Researcher: The target is a plasmid stabilization protein from the Chryseobacterium group, possibly just one domain: MKIEVTERFRDKVKRQMQYIALDKPLAAKKLNQLIFRKIKNISNYPKINRKSIFFEDENIRDLIVKGYLIVYEILSDEDKIVVFGFYKWEEKL

The starting binder is a nanobody: QVQLQESGGGLVQAGGSLRLSCAASRSISSINVMNWYRQPPGMQRELVATILISGSTIYADSVKGRFTISRDRARNTVYLQMNSLKPEDTGVYYCNALTADRARYDSYDYWGQGTQVTVSS

Predicted starting complex, target first:
């Protein structure tokens, strides 16, 4: 499946990495690389991640990376995945 | 754009109750996740309670059994009922809304200005 990442998503990730880099530039760089590596791997197993908390639709999934929640939609008819949501997510409640 | 306004904070004795309200400027039926956060004096902001679009609720361990998050779609308002209040519940309480729009592939988070809760011993 083709992975499409929206411009809005890229901008939100960039802004968060810039914020982290104020104190921890190496950690920001490694986290950015990890996020996009995990996104690339979605195409291998699109439904491996849990159903999204944002929608009641099994084709929308949440990928969690280091306290961040990444929302994507599987468009099987178009053989593509659209990555569009990015939130900082508290890992414990 | 969503504007959030908290109200209902104040000073209360330990063991007392308060109900916080968060009024949204647009229909909460289109808001995917609503949260309450709090910031204790000199500490980082922490997640207290979550209500999902499905109506399912999630609570921090420190408030389970004492706090209840709920919503009123007709009034576009989310509530936090706080019972059996303790001094450690003191802080600024913030309403937070997360939106995700699959048609436009947009995602946003919105914050209110906060309301002070002070629990005296």
């Amino acid at each position: 499946m083709k992975i499409e990442v929206t411009e809005r998503f890229r901008d939100k990730v960039k802004r968060q990495m810039q914020y982290i880099a104020l104190d921890k530039p190496l950690a920001a760089k490694k986290l950015n690389q990890l996020i996009f590596r995990k996104i690339k791997n979605i195409s291998n197993y699109p439904k491996i991640n849990r159903k999204s908390i944002f929608f009641e639709d099994e084709n929308i999934r949440d990928l969690i990376v280091k306290g961040y929640l990444i929302v994507y939609e599987i468009l099987s008819d178009e053989d593509k995945i659209v990555v569009f949501g990015f939130y900082k997510w508290e890992e414990k409640l | 754009q969503v504007q959030l306004q908290e109200s209902g904070g104040g000073l209360v004795q330990a063991g007392g109750s308060l109900r916080l309200s968060c009024a949204a400027s647009r229909s909460i039926s289109s808001i995917n996740v609503m949260n309450w956060y709090r910031q204790p004096p000199g500490m980082q902001r922490e997640l207290v309670a979550t209500i999902l679009i499905s109506g399912s609720t999630i609570y921090a361990d420190s408030v389970k059994g004492r706090f209840t998050i709920s919503r009123d779609r007709a009034r576009n308002t989310v509530y936090l009922q706080m019972n059996s209040l303790k001094p450690e519940d003191t802080g600024v309480y913030y309403c937070n809304a997360l939106t995700a729009d699959r048609a436009r592939y947009d995602s946003y988070d919105y914050w209110g200005q906060g309301t002070q809760v002070t629990v005296s011993s």

Where does it sit?

Modeller: Against the target's I53–D57 loop, strand residues including E73 and V82–Y87, and helix residues R8 and K12. Both chains are numbered sequentially, without antibody numbering. All structures and binding outcomes here are computed, not measured.

Researcher: Take N to S at position 32 and Y to G at 105. In CDR1, N32 hydrogen-bonds to target F54's backbone. In CDR3, Y105 lies against target T6, V82 and F84 and hydrogen-bonds to E73. Gain or loss?

Modeller: A predicted loss. The mutant cannot be placed reliably. Removing the ring probably leaves a gap, though either mutation could contribute.

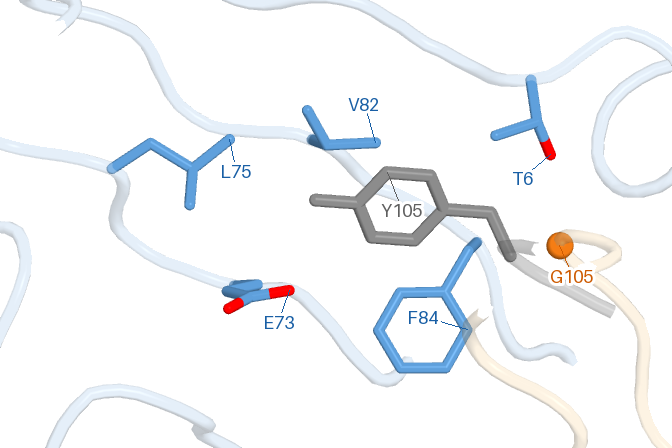
Y to G at 105 near target E73, V82 and F84, with the old side chain gray, the new residue orange and the target blue. Here and below, any dashes link polar atoms that lie close in one sampled model; the description keeps to bonds found in a majority of the models.

Researcher: Do Y to Q at 105 and D to F at 106, where D106 grazes target F84, destabilize the association?

Modeller: Yes, it is predicted to be far less stable, with no dependable pose. Glutamine can hydrogen-bond but may not replace the ring's broad surface.

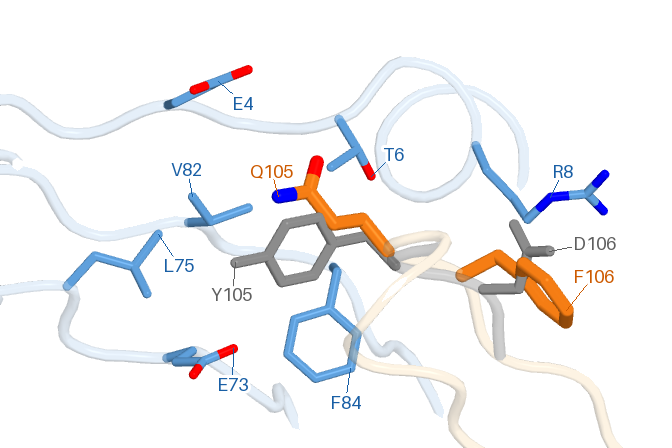
Y to Q at 105 and D to F at 106, near target R8, E73 and F84.

Researcher: How does binding compare after L to I at 98 and A to L at 100? L98 touches target F54 and Y87; A100 touches F54 and F55.

Modeller: It is predicted to be far worse than the start, and the pose is uncertain. Leucine may be too bulky at 100.

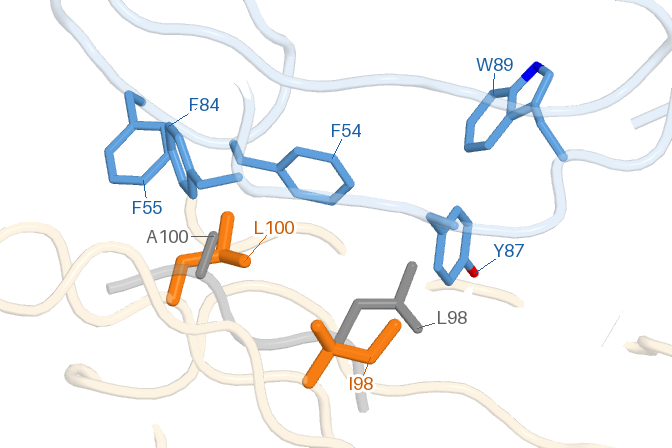
L to I at 98 and A to L at 100, near target F54, F55 and Y87.

Researcher: Do L to I at 52 and D to E at 109 make it stickier? CDR2's L52 meets target I53; D109 has no steady partner.

Modeller: Yes, much stickier in the prediction, making this the best design so far. I52 keeps that contact and E109 stays free. Binder I53 gains target F54 and F55, and D106 forms a salt bridge with K12, while Y105 leaves T6 and Y108 leaves R8. The loops may settle better, but neither mutation can be credited alone.

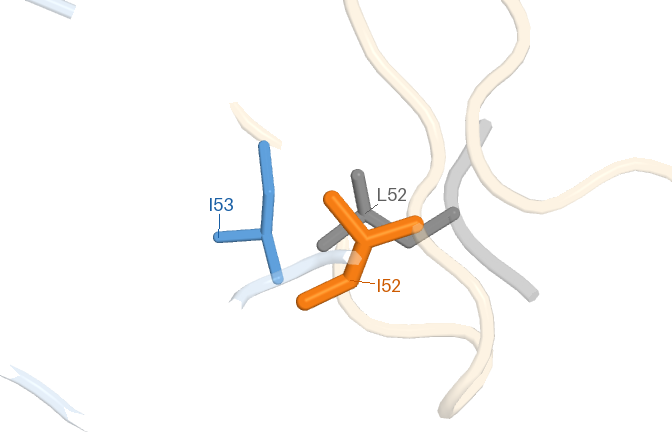
L to I at 52, beside target I53.

Researcher: What's the verdict on N to S at 32, by target F54, with D to V at 101, which brushes F84?

Modeller: Unfavourable, with weaker predicted binding. S32 preserves the F54 contacts, V101 has no steady partner, and binder I53 gains target E56. The contacts don't explain the drop.

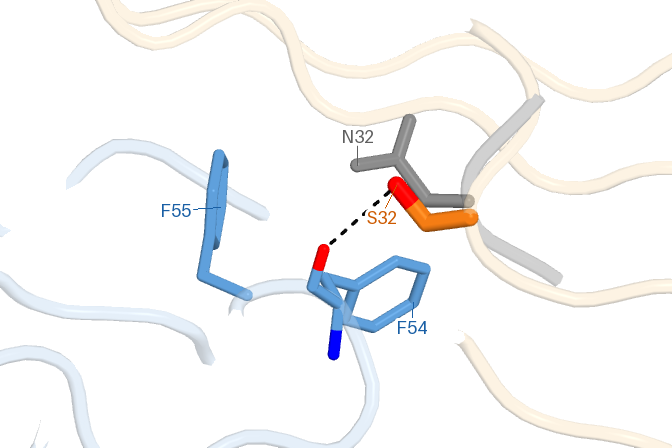
N to S at 32, near target F54 and F55.

Researcher: Next, S to N at 107 and Y to Q at 108. S107 hydrogen-bonds to target K12 and F86's backbone, nestling against G85 and Y87; Y108 skims Y87. Gain or loss?

Modeller: A large predicted loss. N107 keeps the backbone bonds but loses the side-chain bond to K12, Q108 makes only glancing contacts, and D106's salt bridge disappears. Serine's small hydroxyl probably fits this polar network better.

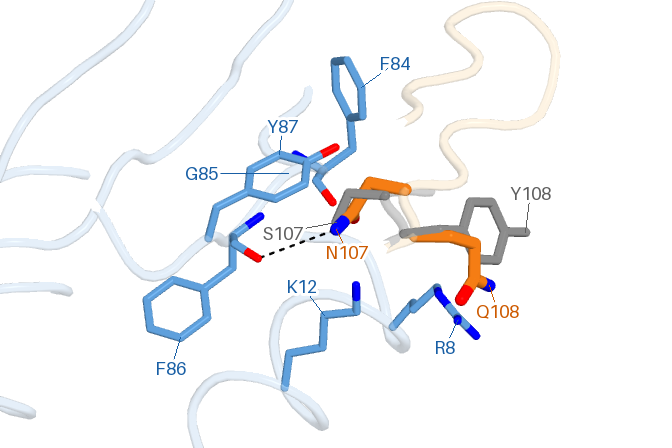
S to N at 107 and Y to Q at 108, near target K12, F86 and Y87.

Researcher: Do I to A at 53 and T to V at 99 destabilize the complex? Binder I53 rests on target F54 and F55; T99's backbone bonds to Y87.

Modeller: No, predicted stability rises, and this becomes the best design so far. Those contacts persist, A53 adds a backbone-to-backbone hydrogen bond with target I53, and A100's backbone bonds to Y87. The smaller alanine may let the chains approach, though valine could also help.

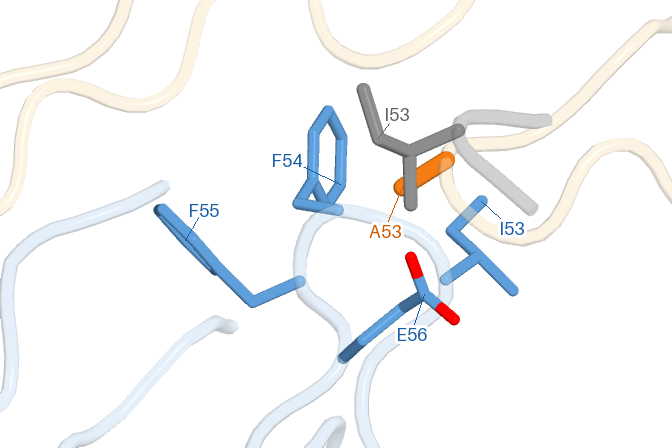
I to A at binder position 53, near target I53, F54 and F55.

Researcher: How do A to I at 100 and S to W at 107 compare? A100 contacts target F54, F55 and Y87; S107 links K12 and F86.

Modeller: Predicted binding is far worse than for the best design so far. W107 reaches target R8, F54 and V71 but loses K12 and F86. The backbone bonds from binder positions 53 and 100 also go. Added bulk probably pushes the loops out of place.

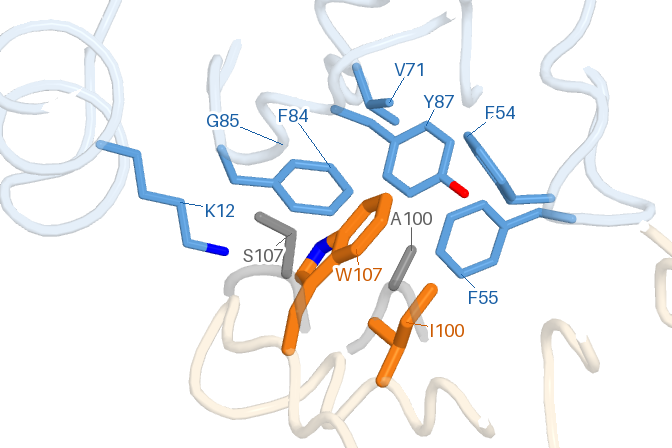
A to I at 100 and S to W at 107, near target K12, F54 and Y87.

Researcher: Is it stickier with T to N at 50 and L to P at 98? T50 grazes target L93; L98 meets F54, Y87 and W89.

Modeller: No, about equally sticky by prediction, so neither is kept. N50 brushes W89, and binder N32 and S54 lose some packing. Proline retains leucine's partners, suggesting its nonpolar ring can substitute.

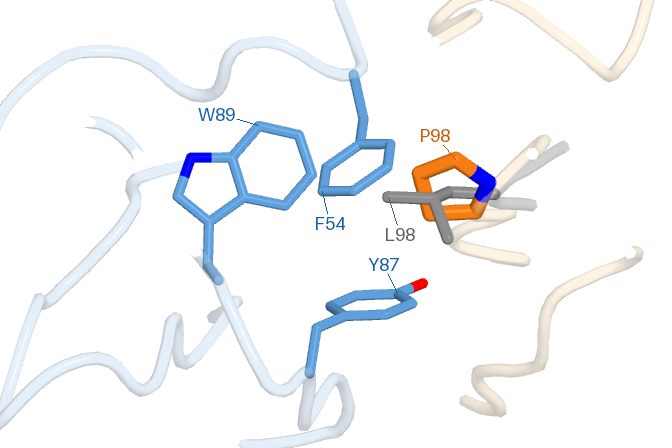
L to P at 98, near target F54, Y87 and W89.

Researcher: Your verdict on Y to V at 105 and S to Y at 107, which hold target E73 and K12 respectively?

Modeller: Strongly unfavourable for predicted binding, and no trustworthy pose emerges. Valine may underfill one site while tyrosine crowds the other.

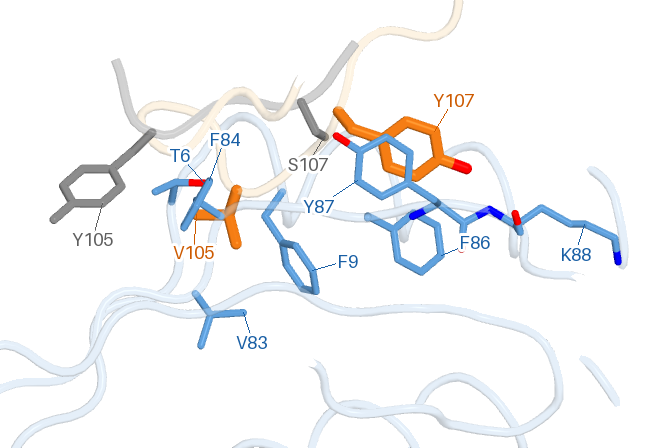
Y to V at 105 and S to Y at 107, overlaid on the earlier pose near target F84, F86 and Y87.

Researcher: Consider I to G at 31 and S to D at 54. I31 has no steady contact; S54 touches target E56. Gain or loss?

Modeller: A predicted gain, and both join the best design so far. G31 lightly meets target F54 and F55, D54 stays against E56, and N32 lets go of F54. Glycine might relax CDR1, but the contacts offer no clear explanation, especially with two acids adjacent.

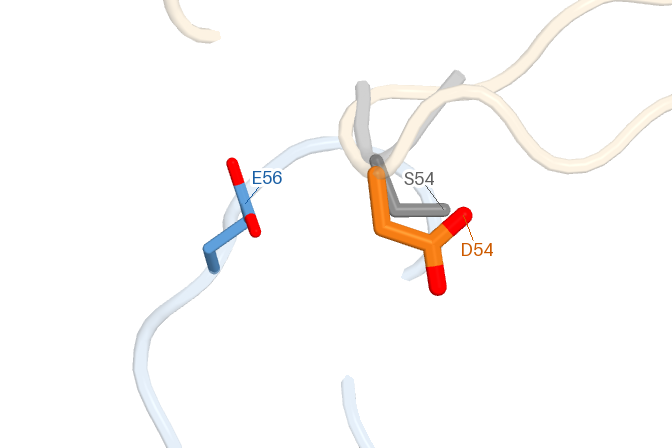
S to D at 54, beside target E56.

Researcher: Do L to T at 98 and Y to R at 105 lower stability? L98 touches target F54 and Y87; Y105 touches E73, V82 and F84.

Modeller: Yes, the modelled association is less stable. T98 keeps its partners. R105 touches T6 and V82 but loses E73 and F84, and approaches target K80. Repulsion and the missing ring may outweigh new contacts from binder N32 and A100.

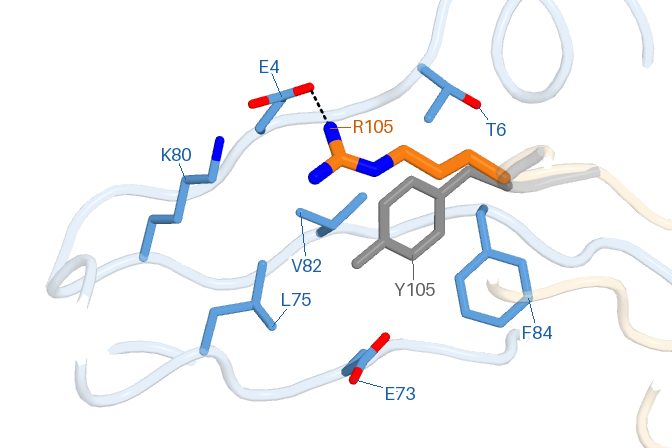
Y to R at 105, near target E73, K80, V82 and F84.

Researcher: How does binding compare with G to S at 31, by target F54 and F55, and D to N at 106? D106 now forms salt bridges with R8 and K12.

Modeller: It is predicted to be worse. S31 leans on F55. N106 still touches R8 and hydrogen-bonds to K12, but a neutral amide cannot form salt bridges, which is the likely cost.

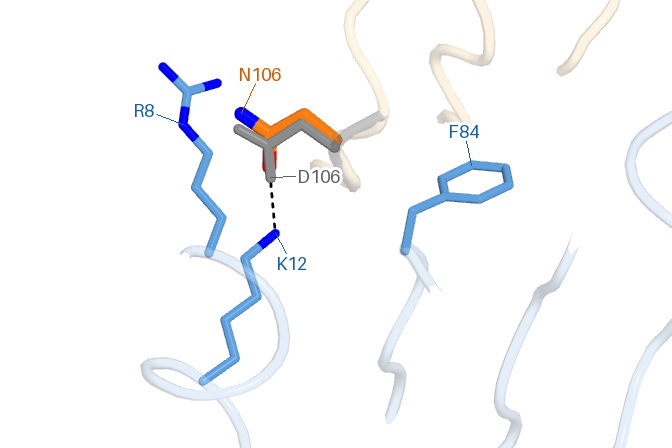
D to N at 106, near target R8 and K12.

Researcher: Do V to G at 33 and D to S at 101 add stickiness? V33 covers target I53 and F54; D101 skims F84.

Modeller: No, it is predicted to be far less sticky. G33 only grazes F54, and S101 only brushes F55 and F84. Lost hydrophobic packing probably matters, despite a backbone bond from N32 to F54.

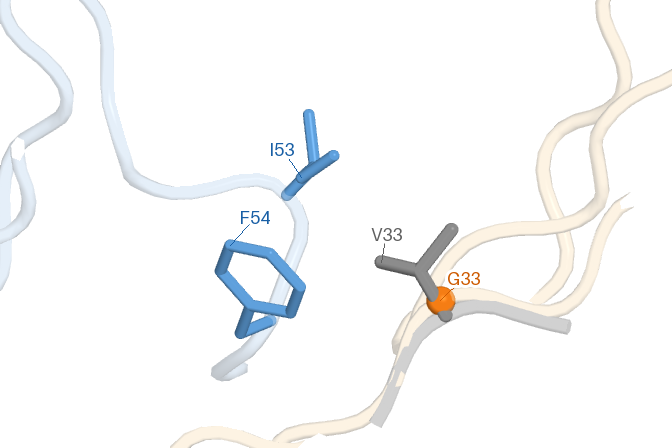
V to G at 33, near target I53 and F54.

Researcher: And the verdict on N to Y at 35, which has no steady partner, with Y to G at 105, against target E73, V82 and F84?

Modeller: Very unfavourable, with much weaker predicted binding. Y35 just reaches target W89, and G105 makes only faint contacts. Binder R102 gains F84 but apparently cannot replace the ring.

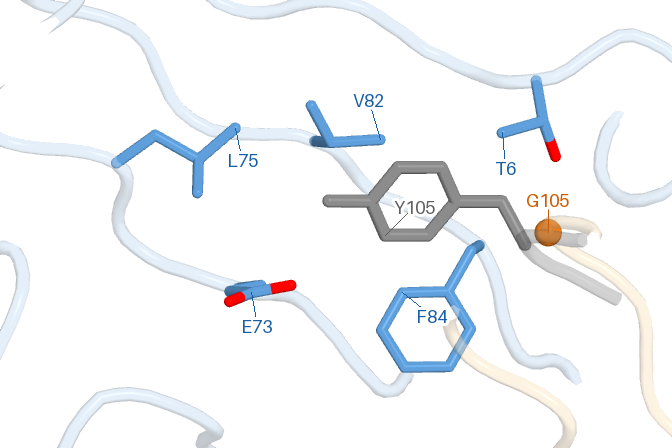
Y to G at 105, near target E73, V82 and F84.

Researcher: What about L to I at 98, against target F54 and Y87, and V to M at 99, whose backbone bonds to Y87? Gain or loss?

Modeller: A predicted loss. The contacts all survive, so they leave the cause unclear.

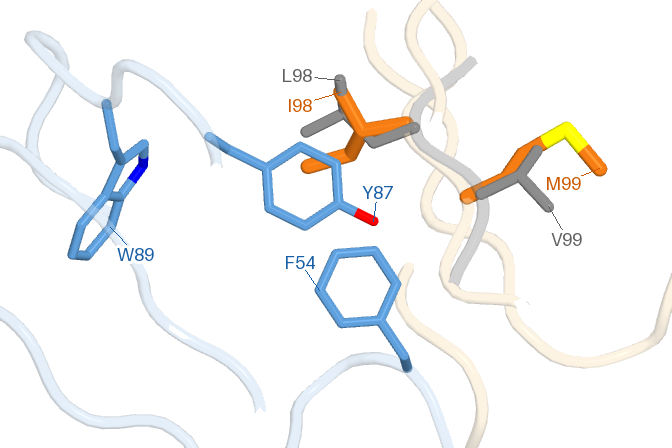
L to I at 98 and V to M at 99, near target F54 and Y87.

Researcher: Do Y to I at 105, against target E73, V82 and F84, and Y to I at 108, grazing Y87, destabilize it?

Modeller: Yes, greatly in the prediction, and the placement becomes unreliable. Isoleucine cannot hydrogen-bond to E73, so hydrophobicity alone may be insufficient at 105.

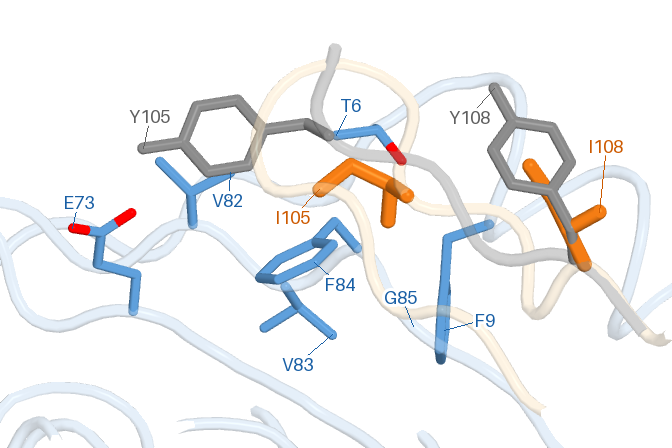
Y to I at 105 and 108, overlaid on the earlier pose near target E73, V82 and F84.

Researcher: How do G to R at 31 and T to I at 50 compare? G31 brushes target F54 and F55; T50 now has no steady contact.

Modeller: Predicted binding is worse. R31 meets target F55, I50 meets L93 and R102 packs against E73, but A53 loses F55. A side chain at 31 may compete for that ring.

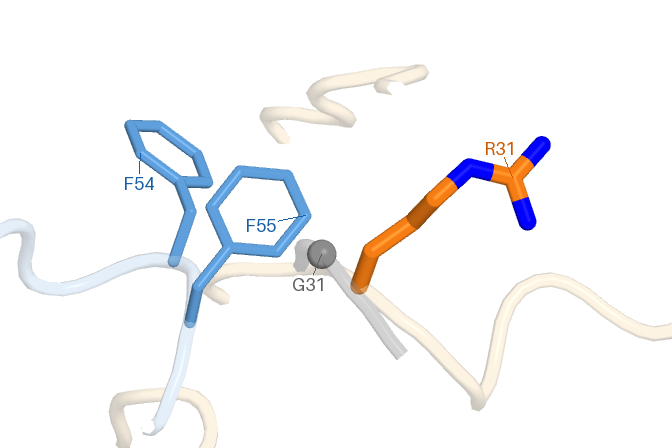
G to R at 31, near target F54 and F55.

Researcher: Which design is best overall?

Modeller: The one with G31, I52, A53, D54, V99 and E109. It has a confident modelled interface and far better predicted binding than the start: QVQLQESGGGLVQAGGSLRLSCAASRSISSGNVMNWYRQPPGMQRELVATIIADGSTIYADSVKGRFTISRDRARNTVYLQMNSLKPEDTGVYYCNALVADRARYDSYEYWGQGTQVTVSS

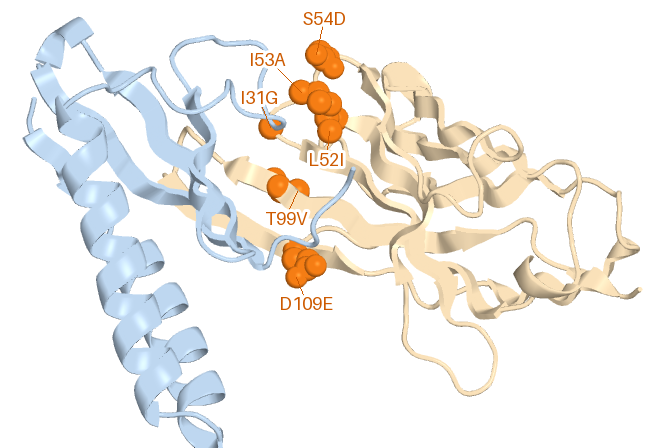
The final complex, with the target pale blue, the binder pale orange and changed side chains as orange spheres.

Researcher: What does this target want from a binder?

Modeller: The predictions favor compact nonpolar residues around target I53, F54, F55 and Y87: binder V33, I52, A53, L98 and A100, with backbone hydrogen bonds from 53, 99 and 100. They favor Y105 covering V82 and F84 while bonding to E73, an acid at 106 facing R8 and K12, and serine at 107. Binder R102, never varied, pairs with target D57 and E73.

They disfavor bulk at 100 or 107, replacing Y105, stripping V33 and neutralizing D106, and they lean toward glycine at 31. Mutations always came in pairs, so each individual preference remains an inference.